Interviewer: The target is a Fis family transcriptional regulator from Cocleimonas, possibly one domain of it: MKRNQKKIESSIVIALTDVCETLKEKYTGFLWLTHFVDYANFPQSLKLVFVFDTKISLENAMNDDLFKTIFVLTESRLKRESVTVKRIDKAVYFDTEEMGADVDNMKWCRKYS

The starting minibinder is: SLEEGPPYPDKDDPDVTFILEQLGEDTYRAFVFVYSEEPIESLSEKEIKEKVKRAIKVLKKEMEEVDEENPIVQPATENILMVIFTVKEKKSQ

The predicted pose of the binder on its target:
């Protein structure tokens, strides 16, 4: 990994660790957050997958200010680490671990892989 | 490479994305995100109404009914307006 890519990855991890810890405290059923990036097309290629245990937990979060919370918090934490994401709304994806539920079968989620 | 997920209904408007929450068999709550180069708080009432019209236009490409009377309109970030509608999908045959 080139030195610049390593620095960017470290910055992303610092920001997203804070986001993940905050969301675990706020939203019942939130499990973990993972990211994907193509450094040839950074920051536009950044994808953030927020994973909940069940569809019901995700839906409850949607009714408890989830999108504003995720957009504001994630944008802010990345910016603190010198990573600016202009279209945070395009970078955010959701998934659940519930059997029979995945992003391919959910109308409100885009497939991320 | 990433496989394209479910398409956003209006590929011709790059400033608009949305997510649907299913409420019933053919009824959804649509969370529509409209990007603005200018901060949302600096926009006039007319400019906000224009953004809401763009959201409605995008939804109508996929939905039979959009409740245009009572949208919830609020900032999501400094540059993203969130507009929430109740929408009804076309009846299946």

Where do they meet?

Designer: Binder strands cover the target's helical residues Phe67 and Phe71, with Glu59 and Asn63 to one side and Lys86, Arg87 and Asp89 to the other. All structures and outcomes here are computed, inferred from predicted interfaces rather than measured.

Interviewer: Binder Leu2 grazes target Tyr112, and Pro75 grazes target Lys68. Should Leu2 to Gln with Pro75 to Arg be avoided?

Designer: Not necessarily; the candidate is predicted to be neutral and isn't kept. Gln2 finds no steady partner and Arg75 still only grazes Lys68, so both positions seem peripheral.

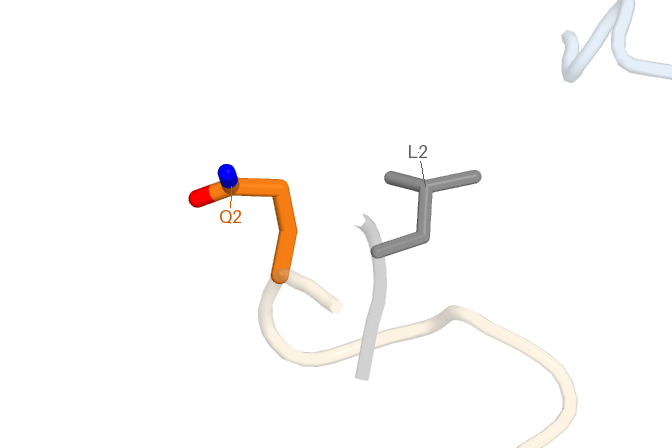
Leu2 to Gln, old side chain gray and new orange, with no target residues (blue elsewhere) near enough to draw. These views use one predicted model apiece and draw its polar contacts as dashes; a bond that most other predictions lack is treated as absent in the text.

Interviewer: Binder Tyr35 rests against target Lys86 and Arg87. True or false: Tyr35 to Asn weakens binding.

Designer: True, predicted binding is far weaker, and no reliable pose emerges. Asparagine probably cannot replace the ring's broad surface against those long, positive side chains.

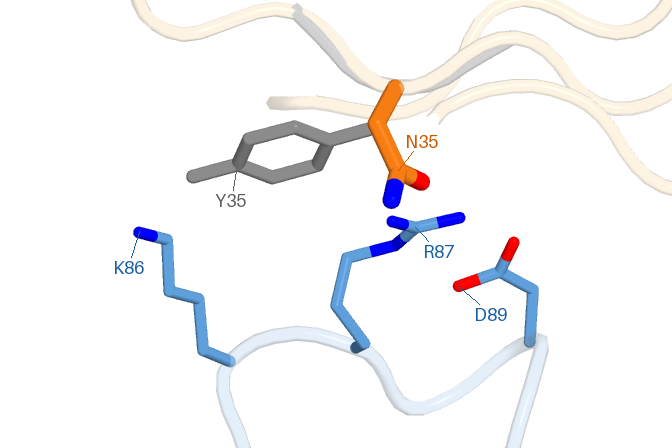
Tyr35 to Asn, overlaid on the earlier pose, beside target Lys86, Arg87 and Asp89.

Interviewer: Binder Glu21 touches target Glu59 and Met62 and hydrogen-bonds to Asn63. Is complex formation favoured or disfavoured by Glu21 to Met?

Designer: Favoured, in the prediction, and this becomes the parent sequence. In a shifted pose, Met21 lies against Glu59 and Asn63. Removing a negative charge beside Glu59 likely outweighs the lost hydrogen bond.

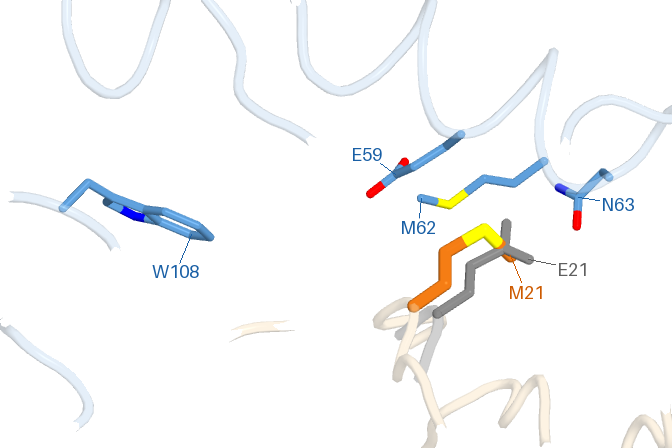
Glu21 to Met, with target Glu59, Met62, Asn63 and Trp108.

Interviewer: Binder Phe33 contacts target Phe67, Phe71 and Asp89. Should Phe33 to Ile be avoided?

Designer: Yes, predicted binding drops sharply. Isoleucine touches the same residues, but binder Pro14, Asp15 and Thr17 lose hydrogen bonds to target Lys90, Arg87 and Asp89. The flat ring may seat this region in a way a branched chain cannot.

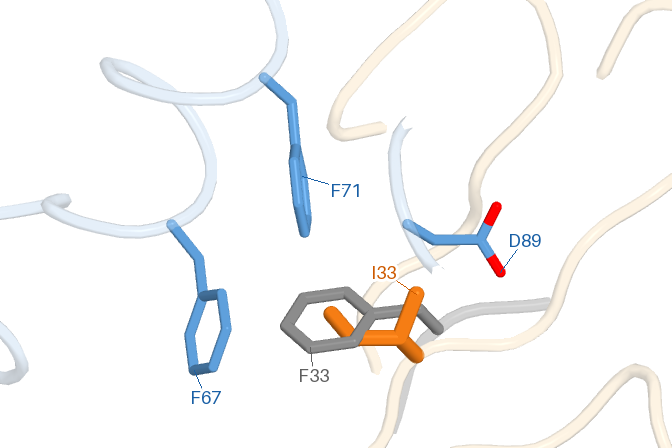
Phe33 to Ile, with target Phe67, Phe71 and Asp89.

Interviewer: Binder Phe31 lies on target Met62 and Phe67, and Tyr35 on target Lys86 and Arg87. True or false: Phe31 to Asn with Tyr35 to Arg weakens binding.

Designer: True, it is modelled as far weaker, without a dependable pose. Asn31 would give up hydrophobic packing and Arg35 would face positive charges; either could be responsible.

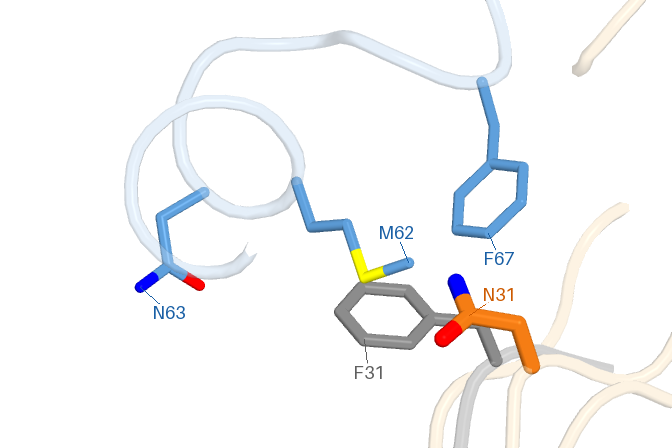
Phe31 to Asn, with target Met62, Asn63 and Phe67.

Interviewer: Binder Leu2 now touches target Met106 and Cys109, and Pro7 touches target Tyr93. Do Leu2 to Gln and Pro7 to Glu favour or disfavour the complex?

Designer: Neither; predicted formation is about the same, so the parent sequence stays. Both positions lose steady contact, while binder Glu62 gains a salt bridge to target Lys111. The N-terminal loop's contacts seem dispensable.

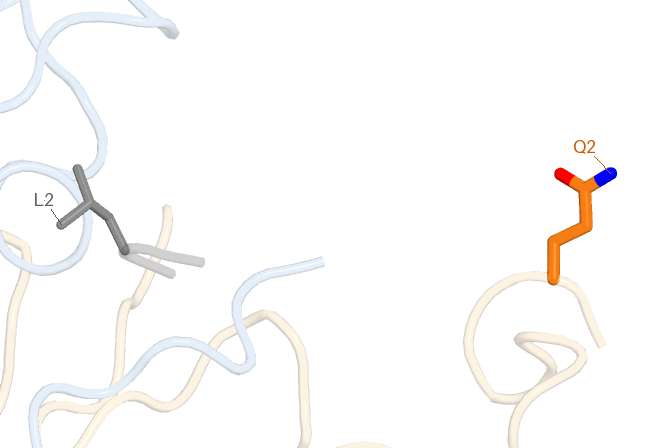
Leu2 to Gln, with no target residue near enough to draw.

Interviewer: Binder Ser1 has no steady partner, while Phe33 meets target Phe67, Phe71 and Asp89. Should Ser1 to Met with Phe33 to Leu be avoided?

Designer: Yes, expected binding falls steeply. Leu33 misses Phe67, and binder Thr17 loses its hydrogen bond to Asp89. Met1 finds no partner, so the missing ring is the likelier cause, though it isn't isolated.

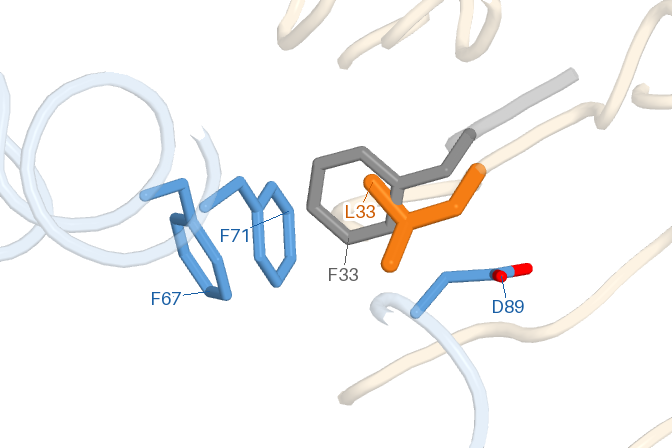
Phe33 to Leu, with target Phe67, Phe71 and Asp89.

Interviewer: Binder Glu4 touches target Ser113. True or false: Glu4 to Tyr weakens binding.

Designer: False; predicted binding barely shifts, and it isn't adopted. In a changed pose, Tyr4 nestles against target Leu58, Glu59, Met62, Phe94 and Asn105, hydrogen-bonding to Glu59 and the Phe94 backbone. Binder Glu3 approaches the like-charged target Asp95, which may offset these gains.

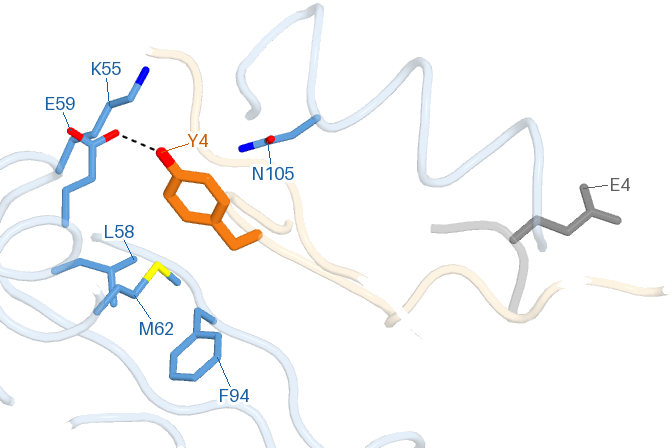
Glu4 to Tyr, with target Lys55, Leu58, Glu59, Met62, Phe94 and Asn105.

Interviewer: Binder Arg29 hydrogen-bonds to target Asn63. Is complex formation favoured or disfavoured by Arg29 to Met?

Designer: Strongly disfavoured, in the model. The pose moves and Met29 only brushes Asn63. Methionine is long but has no hydrogen-bond donor in its side chain, which probably matters here.

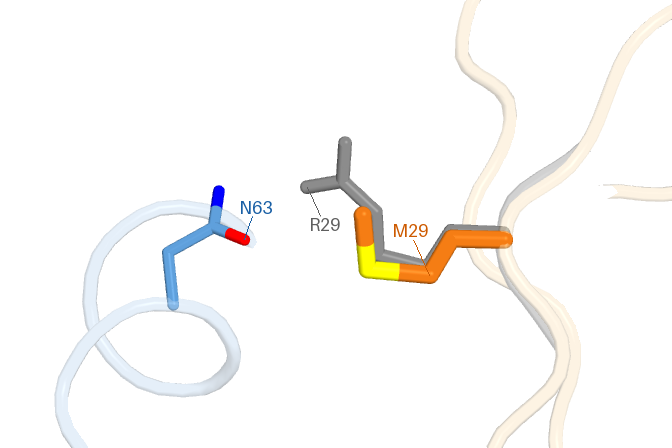
Arg29 to Met, with target Asn63.

Interviewer: Binder Ile19 sits on target Phe67 and Phe94, and Phe33 on target Phe67, Phe71 and Asp89. Should Ile19 to Leu with Phe33 to Tyr be avoided?

Designer: Yes, predicted binding is much poorer, with no trustworthy pose. Tyrosine's hydroxyl may crowd a snug site, or leucine may fit badly; the pair doesn't separate them.

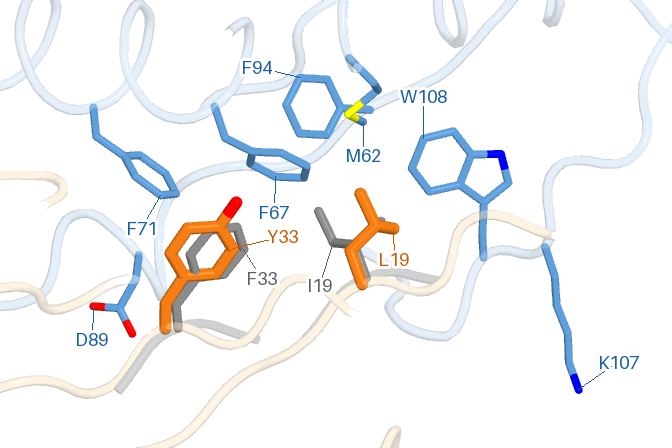
Ile19 to Leu and Phe33 to Tyr, with target residues including Phe67, Phe71, Asp89 and Phe94.

Interviewer: Binder Glu4 touches target Ser113, and Ile19 target Phe67 and Phe94. True or false: Glu4 to Thr with Ile19 to Phe weakens binding.

Designer: False; computed binding hardly changes, and the parent sequence stands. Thr4 has no steady contact, while Phe19 keeps both aromatic partners. Position 19 apparently accommodates a larger hydrophobic group.

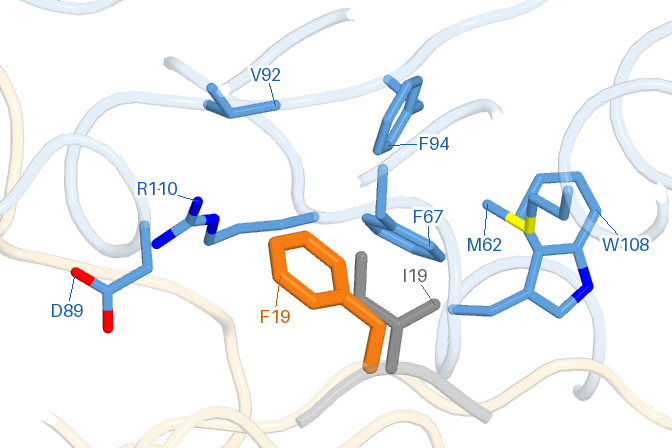
Ile19 to Phe, with target residues including Phe67, Phe94 and Trp108.

Interviewer: Binder Gly24 and Ser92 have no steady target contacts. Do Gly24 to Ser and Ser92 to Asn favour or disfavour the complex?

Designer: They favour it in the prediction, and both join Met21 in the parent sequence. Neither new residue makes steady contact, but the pose shifts: binder Phe18 pairs backbones with target Tyr112 and packs against it, and Thr17 reaches target Ser113. The effect looks indirect, and neither substitution can be credited alone.

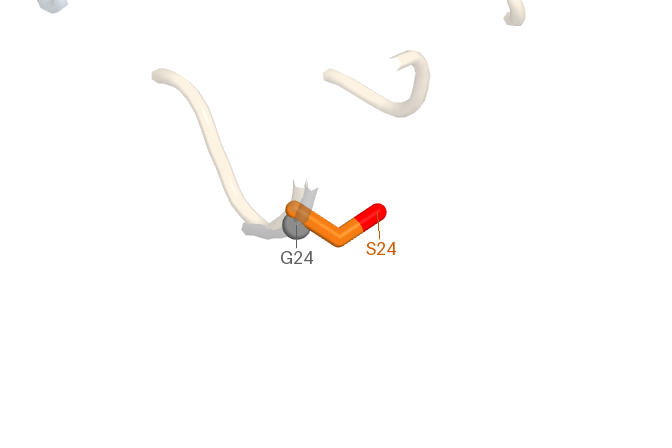
Gly24 to Ser, with no target residue near enough to draw.

Interviewer: Binder Phe31 covers target Met62 and Phe67. Should Phe31 to Leu be avoided?

Designer: Yes, modelled binding drops heavily. Leu31 keeps only Phe67, binder Met21 leaves target Glu59 and Asn63, and Tyr28 loses its hydrogen bond to target Arg110. Hydrophobicity alone seems insufficient without the ring's reach.

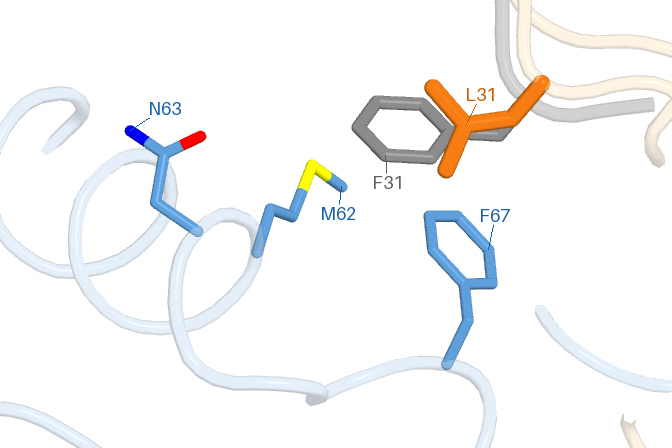
Phe31 to Leu, with target Met62, Asn63 and Phe67.

Interviewer: Binder Tyr35 still leans on target Lys86 and Arg87. True or false: Tyr35 to Pro weakens binding.

Designer: True, it is predicted to be weaker. Pro35 retains only Arg87. Binder Asp15 gains a salt bridge to target Lys90, but Pro14 loses its hydrogen bonds to Arg87 and Lys90. Like asparagine, proline is probably too small to cover both partners.

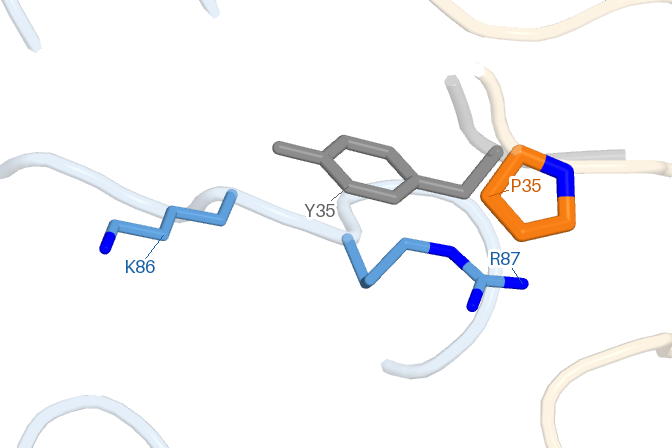
Tyr35 to Pro, with target Lys86 and Arg87.

Interviewer: Binder Leu23 has no steady partner, and Arg29 bonds to target Asn63. Do Leu23 to Met and Arg29 to Lys favour or disfavour the complex?

Designer: Neither; expected formation is essentially unaffected, and they aren't retained. Met23 stays clear of the target, while Lys29 preserves the hydrogen bond. Given methionine's result at 29, a long, positive donor seems to be what counts.

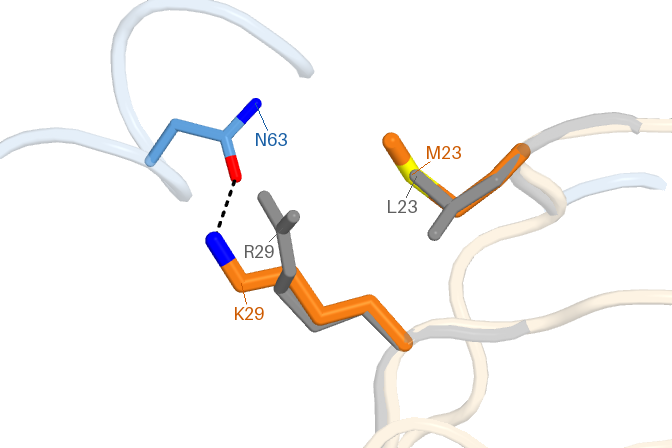
Arg29 to Lys and Leu23 to Met, with target Asn63.

Interviewer: Binder Glu89 forms a salt bridge with target Arg110. Should Glu89 to Pro be avoided?

Designer: Yes, predicted binding drops. The bridge disappears, as does binder Phe18's pairing with target Tyr112. The charge pair may help hold that edge in place.

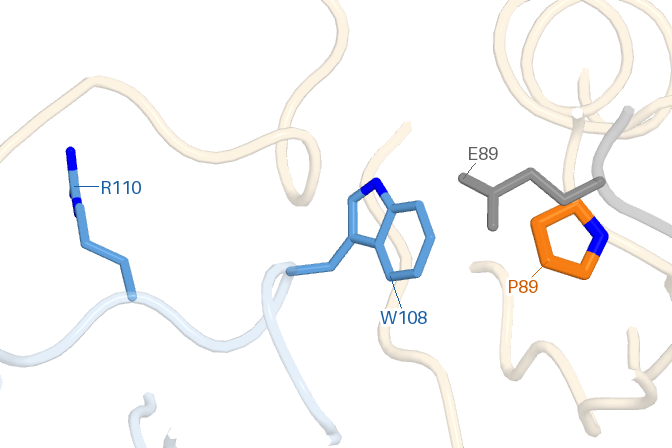
Glu89 to Pro, with target Trp108 and Arg110.

Interviewer: Which design comes out best overall?

Designer: The one carrying Glu21 to Met, Gly24 to Ser and Ser92 to Asn, with a confident modelled interface and far better predicted binding than the start: SLEEGPPYPDKDDPDVTFILMQLSEDTYRAFVFVYSEEPIESLSEKEIKEKVKRAIKVLKKEMEEVDEENPIVQPATENILMVIFTVKEKKNQ

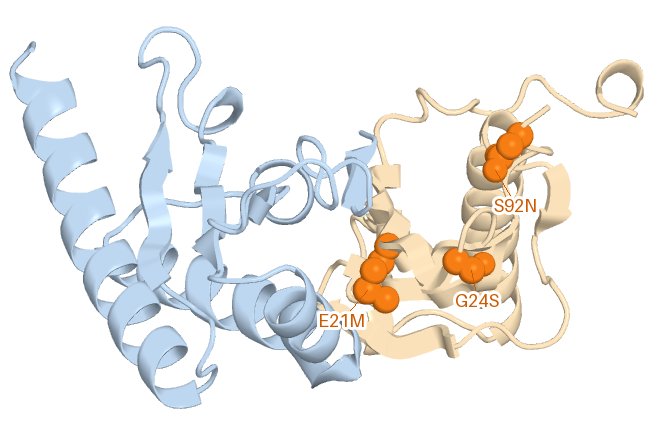
The final complex, target pale blue and binder pale orange, with changed side chains as orange spheres.

Interviewer: What does this target want from a binder?

Designer: The predictions favour phenylalanine at binder positions 31 and 33, covering target Met62, Phe67 and Phe71, and a hydrophobic residue at 19 against target Phe67 and Phe94. Around these, they favour Tyr35 against target Lys86 and Arg87, arginine or lysine at 29 for target Asn63, uncharged Met21 beside target Glu59, and binder Glu89 facing target Arg110. Binder Phe18, Leu20 and Gln22 add backbone pairing with target Tyr112, Arg110 and Trp108.

They argue against shrinking the rings at 31, 33 and 35, placing an acid at 21, or removing the polar groups at 29 and 89. Extra contacts from the binder's N-terminal loop bring no clear predicted gain.